Researcher: The target is a bacterial HPF/RaiA family ribosome-associated protein: MKVQINTDNHVQHDESLTRHVESAVASALDRFGDQVTRVEVHVRDKNGGKTGGNDKHCMMEARLEGLPPMTASEDADSVASAVSGAARKLQRVLDHALGRLTH

The starting nanobody, numbered sequentially along its chain, is: QLQLVESGGGLVQAGGSMRLSCAASGTFSSIIMGWHRQAPGKQRELVARILGELTKYDDSVKGRFTISRDNTKNTVYLQMNSLKVEDTAVYYCAAERLTAVDDDVDIKNYWGQGTQVTVSS

A model of the two together, with the target as the first chain:
Amino acid sequence: MKVQINTDNHVQHDESLTRHVESAVASALDRFGDQVTRVEVHVRDKNGGKTGGNDKHCMMEARLEGLPPMTASEDADSVASAVSGAARKLQRVLDHALGRLTH
Amino acid sequence: QLQLVESGGGLVQAGGSMRLSCAASGTFSSIIMGWHRQAPGKQRELVARILGELTKYDDSVKGRFTISRDNTKNTVYLQMNSLKVEDTAVYYCAAERLTAVDDDVDIKNYWGQGTQVTVSS
Repeated sequence: MKVQINTDNHVQHDESLTRHVESAVASALDRFGDQVTRVEVHVRDKNGGKTGGNDKHCMMEARLEGLPPMTASEDADSVASAVSGAARKLQRVLDHALGRLTH
Repeated sequence: QLQLVESGGGLVQAGGSMRLSCAASGTFSSIIMGWHRQAPGKQRELVARILGELTKYDDSVKGRFTISRDNTKNTVYLQMNSLKVEDTAVYYCAAERLTAVDDDVDIKNYWGQGTQVTVSS
């Protein structure tokens, strides 16, 4: 499974973010084994600005053999929470889709 | 709202073939499509499902029926070959829409009105 991380200009893409994303994706998607070939992760600051209550947005797109791209997203007060939430939602979407297509 | 309209049903002799179509209107992304059938006096049962290239068939139809999807026409097909009298039923198109951005994961089910398939001996 390859993980690609993209951020907008207002989200710092550092080693801490990379470790958190890779850990969240691994924890959420490891149960699907080799079926997941790639996960694209997009993190942005919806407010784009400086002061005030900023919402962080994370969207994840999983690529599995033979499936259309499967996506989930989460808004949160922090990047860490948005990433964790999106990963959990992606896990639930994949669990449902694969459960309906396997015995 | 997603709307499903079946067509292609009718009368066919045992051993024959028939193709059902299900036209979908509305948004069509990330949807598990399928066919179910209900014979007289029986419960509705799964016939086939499709998402992307992945398919699932009920054992009673494996090797005889093929589900397929044409995304450019928003249409799902059920090709039925080697039909048997026990395949006689109302066939329903079904869809499951996954919504992961508004609520946690919301799963909404949609059904067509059904099309009658009658297999005579």

Modeller: All structures and binding effects here are predicted by computation, and none is measured.

Researcher: The binder's Leu51, in CDR2, rests against the target's Leu67, Pro68 and Leu101. How does the L51H mutant bind compared with our starting baseline?

Modeller: Far more weakly, by prediction. No reliable pose emerges, but polar histidine probably suits this hydrophobic patch poorly.

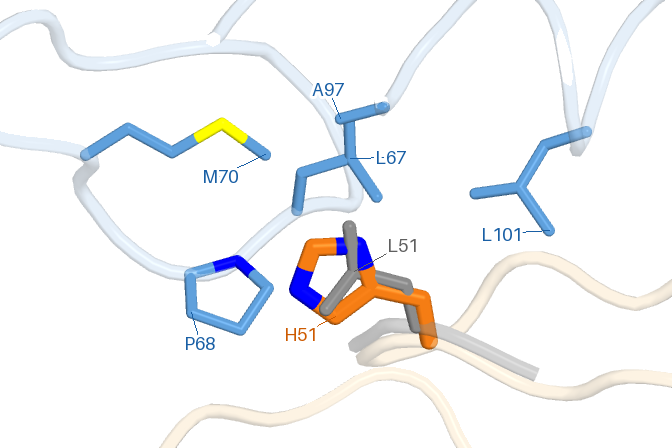
L51H, with the old side chain gray, the new one orange, and target Leu67, Pro68, Met70, Ala97 and Leu101 blue. These views use one predicted model apiece and draw its polar contacts as dashes; some don't hold up in repeat predictions, and the text doesn't count them.

Researcher: Ser29 in CDR1 has no lasting target contact. Is binding preserved, improved or reduced following S29G?

Modeller: Preserved in the prediction, so the baseline stays. Glycine makes no lasting contact either.

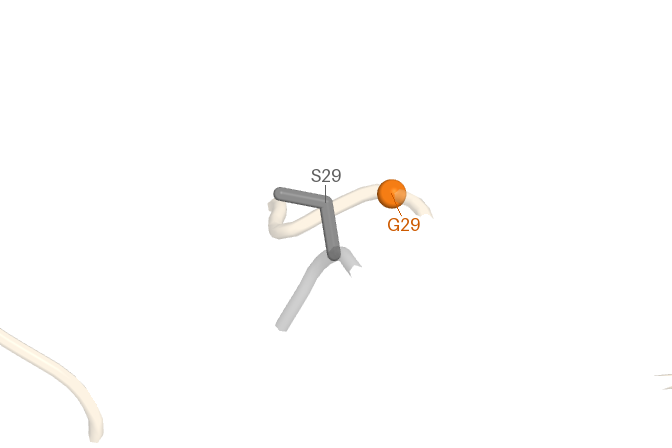
S29G, with no target residue near enough to draw.

Researcher: Arg49 in CDR2 lies against the target's Arg100, despite their like charges. Does R49W cost us anything?

Modeller: Yes, predicted binding drops. The mutant has no dependable pose, so contacts cannot tell us why.

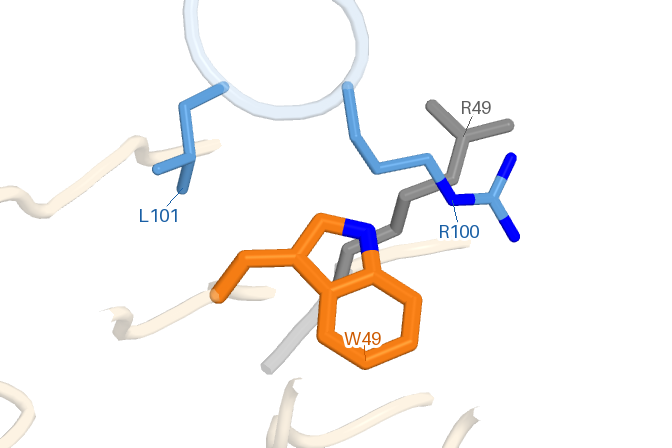
R49W beside target Arg100 and Leu101.

Researcher: Lys56 in CDR2 leans on the target's Leu101. How does K56Q compare?

Modeller: It is predicted to bind much as the baseline does, and is not kept. Glutamine still meets target Leu101 and hydrogen-bonds to the backbone of target Arg100. Gains and losses elsewhere may cancel out.

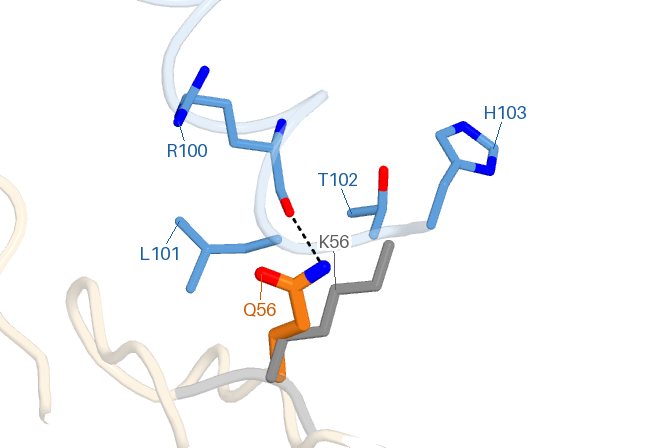
K56Q with target Arg100, Leu101, Thr102 and His103.

Researcher: What happens to binding with R49T, which removes the binder's positive charge beside target Arg100?

Modeller: Computed binding is reduced. Threonine touches target Leu101 instead of Arg100. Since tryptophan also fares worse, arginine's long, flexible shape may be worth more than the repulsion costs.

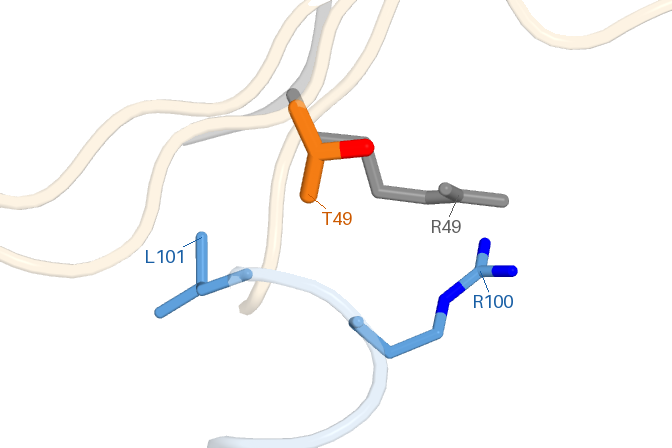
R49T beside target Arg100 and Leu101.

Researcher: Ile50 in CDR2 only grazes the target's Leu101. Is there a cost to I50V?

Modeller: No, modelled binding holds, and the baseline stays. Valine grazes the same residue, suggesting that the extra methyl group contributes little.

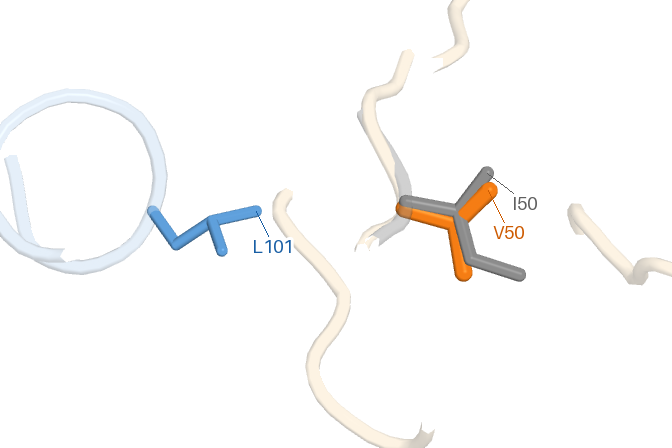
I50V near target Leu101.

Researcher: Ala100 in CDR3 brushes the target's Ala72, Lys89 and Val93. How does A100H bind?

Modeller: About like the baseline, by prediction, so alanine remains. Histidine settles against target Ala72 and Lys89, but the closer contact brings no evident benefit.

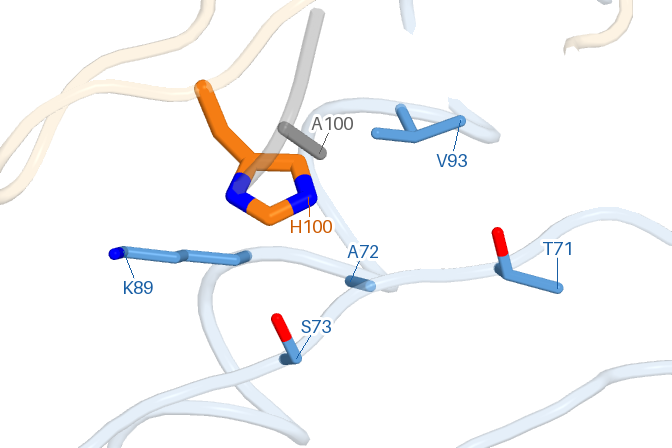
A100H with target Thr71, Ala72, Ser73, Lys89 and Val93.

Researcher: Val101 in CDR3 makes no consistent target contact. Does V101Y preserve, improve or reduce binding?

Modeller: It improves predicted binding and becomes the baseline. Tyrosine only skims target Thr71, Ser73 and Lys89. Elsewhere, binder Lys56 gains packing and a hydrogen bond with target His103, and binder Leu98 reaches target Val93, so the benefit may be indirect.

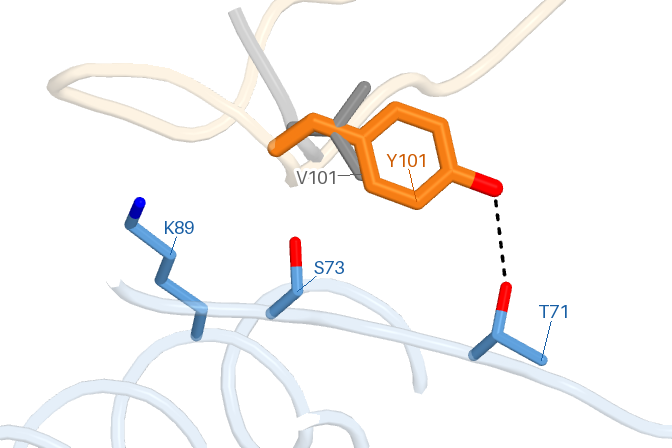
V101Y near target Thr71, Ser73 and Lys89.

Researcher: Ser30 in CDR1 hydrogen-bonds to the backbone of target Pro69. Does S30N cost any binding?

Modeller: No, the predicted gain is large, and S30N joins V101Y in the baseline. Asparagine nestles against target Met70 and Val93 and hydrogen-bonds to the backbone of target Thr71, while binder Ser29 also bonds to that threonine. The longer amide side chain probably reaches this strand better than serine's hydroxyl.

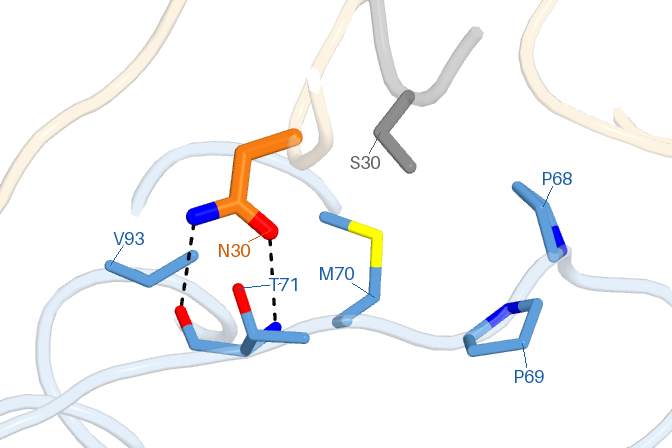
S30N with target Pro68, Pro69, Met70, Thr71 and Val93.

Researcher: The binder's Leu51 now touches target Met70 as well as Leu67, Pro68 and Leu101. How does L51V compare?

Modeller: It is expected to bind far more weakly. Valine keeps the other contacts but misses target Met70, and binder Ile32 loses target Leu101. Taken with histidine, this suggests the patch needs leucine's reach as well as its hydrophobicity.

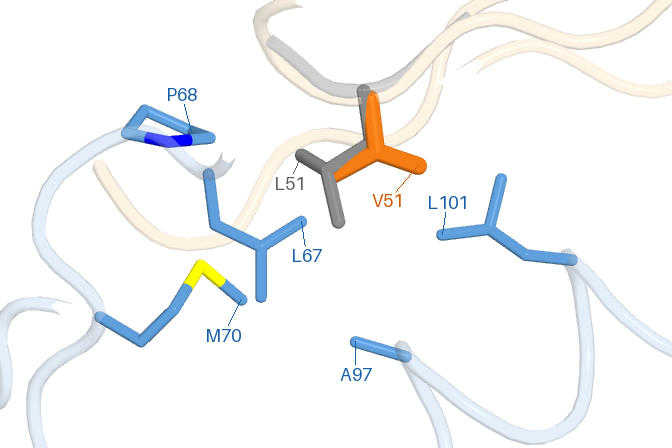
L51V with target Leu67, Pro68, Met70, Ala97 and Leu101.

Researcher: Glu53 in CDR2 sits against target Gly66, their backbones hydrogen-bonded. What does E53D do to binding?

Modeller: Modelled binding is preserved, and the baseline is unchanged. The shorter aspartate makes the same contacts.

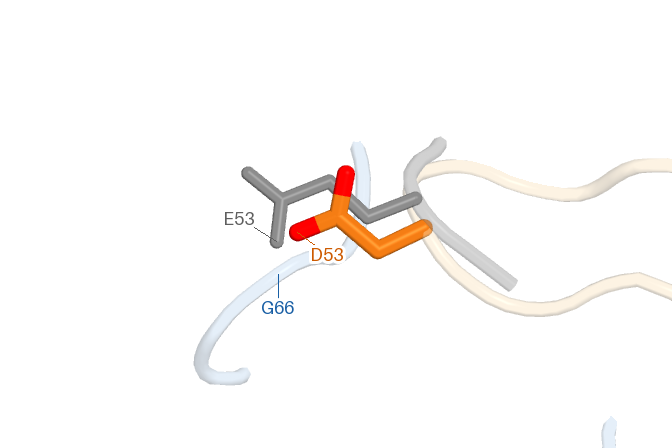
E53D beside target Gly66.

Researcher: Does removing the charge at that same contact, with E53N, cost anything?

Modeller: No, predicted binding holds, and glutamate stays. Asparagine also keeps the packing and the hydrogen bond. A bond between backbones probably depends little on the side chain.

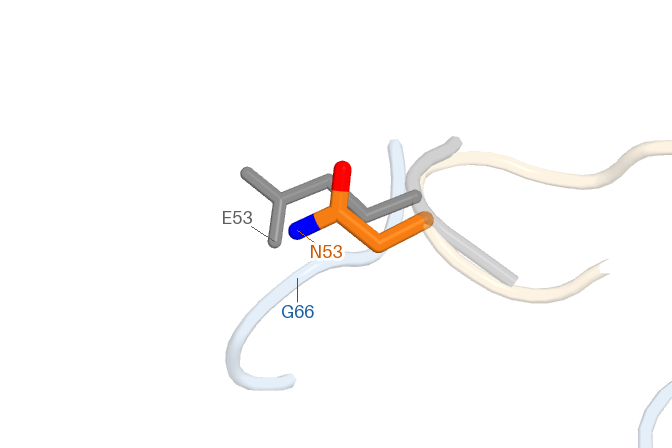
E53N beside target Gly66.

Researcher: The binder's Asn30 contacts target Met70, Val93 and the Thr71 backbone. How does N30V bind?

Modeller: Far more weakly than the baseline, by prediction. Valine finds no stable contact, and binder Ser29, Ile32 and Leu98 lose interactions, though others appear. Its side chain cannot hydrogen-bond, which likely loosens CDR1 from the target strand.

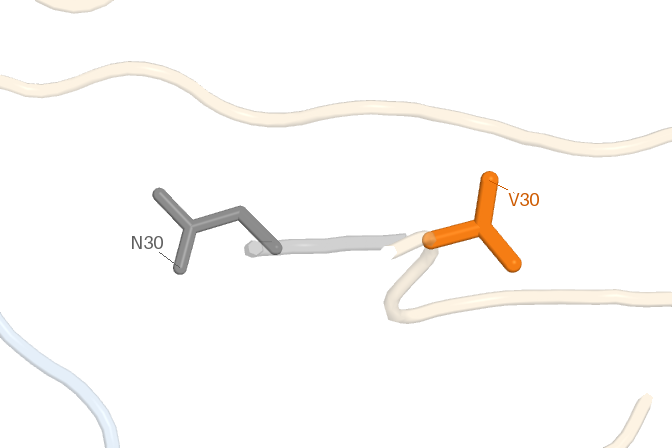
N30V, with the old binder laid onto the new pose and no target residue near enough to draw.

Researcher: Asp104 in CDR3 lightly touches the target's Arg92. Is binding preserved, improved or reduced following D104G?

Modeller: Improved in the prediction, so D104G enters the baseline. Glycine's contact with target Arg92 is also faint, but binder Asp102 gains a salt bridge to target Lys89, while binder Ser29 loses its hydrogen bond to target Thr71. Glycine's flexibility may let the loop form that bridge.

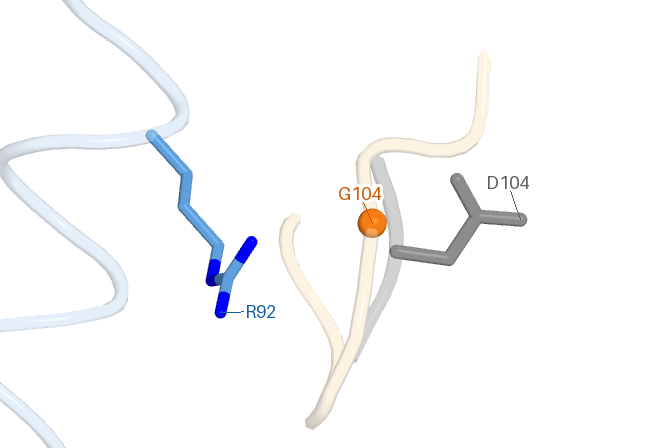
D104G near target Arg92.

Researcher: Asp103 in CDR3 also just brushes target Arg92. Do we lose anything with D103W?

Modeller: No, computed binding holds, though the mutation is not adopted. Tryptophan makes no persistent contact, so its bulk apparently goes unused.

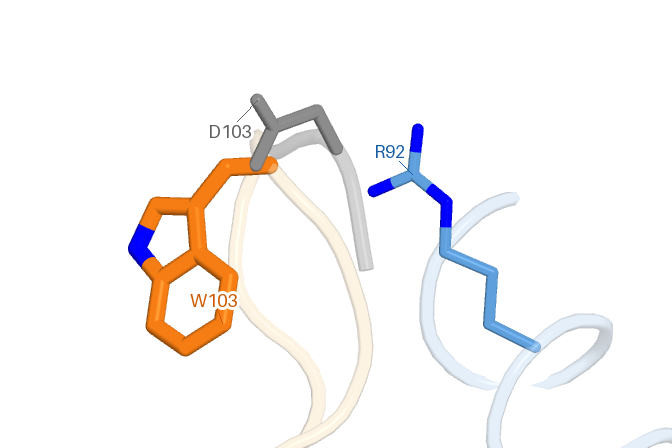
D103W near target Arg92.

Researcher: N30S restores serine where the binder's asparagine meets target Met70, Thr71 and Val93. How does it compare?

Modeller: Predicted binding is far weaker. Serine only grazes target Pro68, Pro69 and Met70, and binder Ser29 comes away from target Thr71. With both serine and valine falling short, this site seems to need reach and hydrogen bonding together.

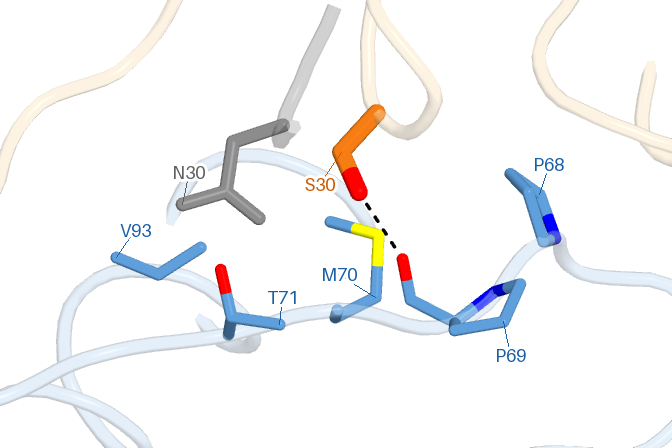
N30S with target Pro68, Pro69, Met70, Thr71 and Val93.

Researcher: The binder's Tyr101 now skims target Lys89 and Arg92. What becomes of binding after Y101A?

Modeller: It is predicted to be preserved, and tyrosine stays in the baseline. Alanine's backbone hydrogen-bonds to target Arg92. The ring therefore looks dispensable here. The earlier gain may have come from removing valine, though the baseline has changed since.

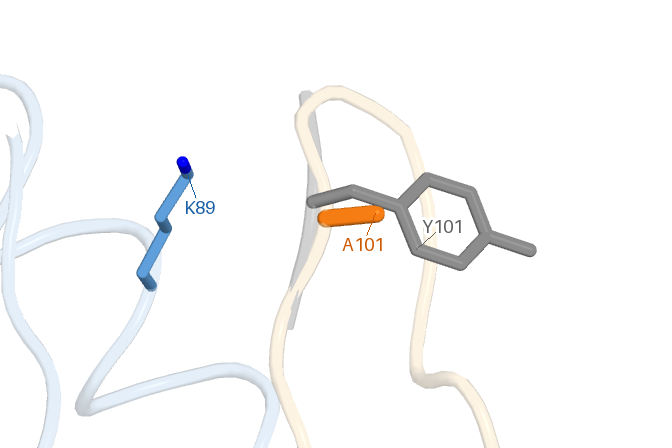
Y101A near target Lys89.

Researcher: The binder's Lys56 now lies against target Leu101 and His103, hydrogen-bonding to the latter's backbone. Does K56V carry a cost?

Modeller: Yes, modelled binding falls. Valine touches both residues but loses the hydrogen bond. Since glutamine is tolerated in the starting design, a long side chain with a hydrogen-bond donor probably suits this position.

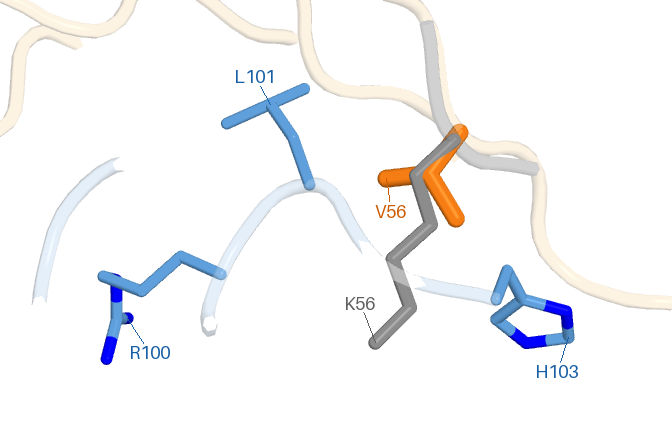
K56V with target Arg100, Leu101 and His103.

Researcher: Which design comes out best overall?

Modeller: S30N+V101Y+D104G, which has a confidently modelled interface and is predicted to bind far better than the start: QLQLVESGGGLVQAGGSMRLSCAASGTFSNIIMGWHRQAPGKQRELVARILGELTKYDDSVKGRFTISRDNTKNTVYLQMNSLKVEDTAVYYCAAERLTAYDDGVDIKNYWGQGTQVTVSS

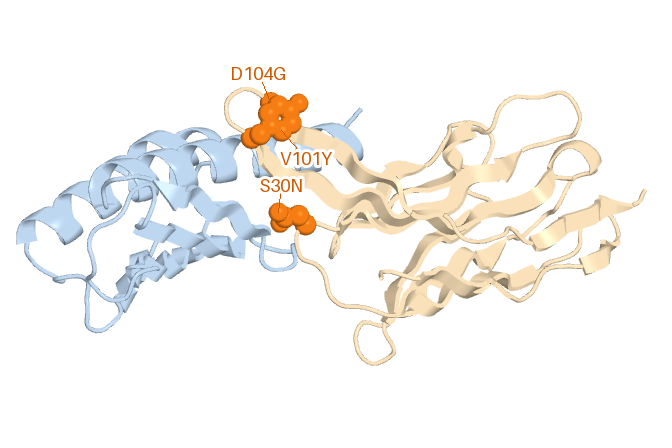
The whole final complex, with the target pale blue, the binder pale orange and the side chains changed by S30N+V101Y+D104G as orange spheres.

Researcher: What does this target want from a binder?

Modeller: The predictions most strongly favor two binder residues: Asn30, whose amide reaches the target's Thr71 backbone, and Leu51, which covers the target's hydrophobic Leu67, Pro68, Met70 and Leu101. They also favor keeping binder Arg49, a long hydrogen-bond donor at binder position 56, and glycine at 104, which may help binder Asp102 pair with target Lys89. At binder position 101, tyrosine beats valine, although alanine serves about as well as tyrosine in the final design.

The binder's Ile32, Leu54, Leu98, Val105 and Ile107 line the target's helix, and binder Glu96 forms a salt bridge with target Arg100, but no mutant tests them. Binder positions 29, 50, 53, 100 and 103 tolerate the mutations tried without gaining from them.

The predictions argue against serine or valine at binder position 30, histidine or valine at 51, tryptophan or threonine at 49, and valine at 56.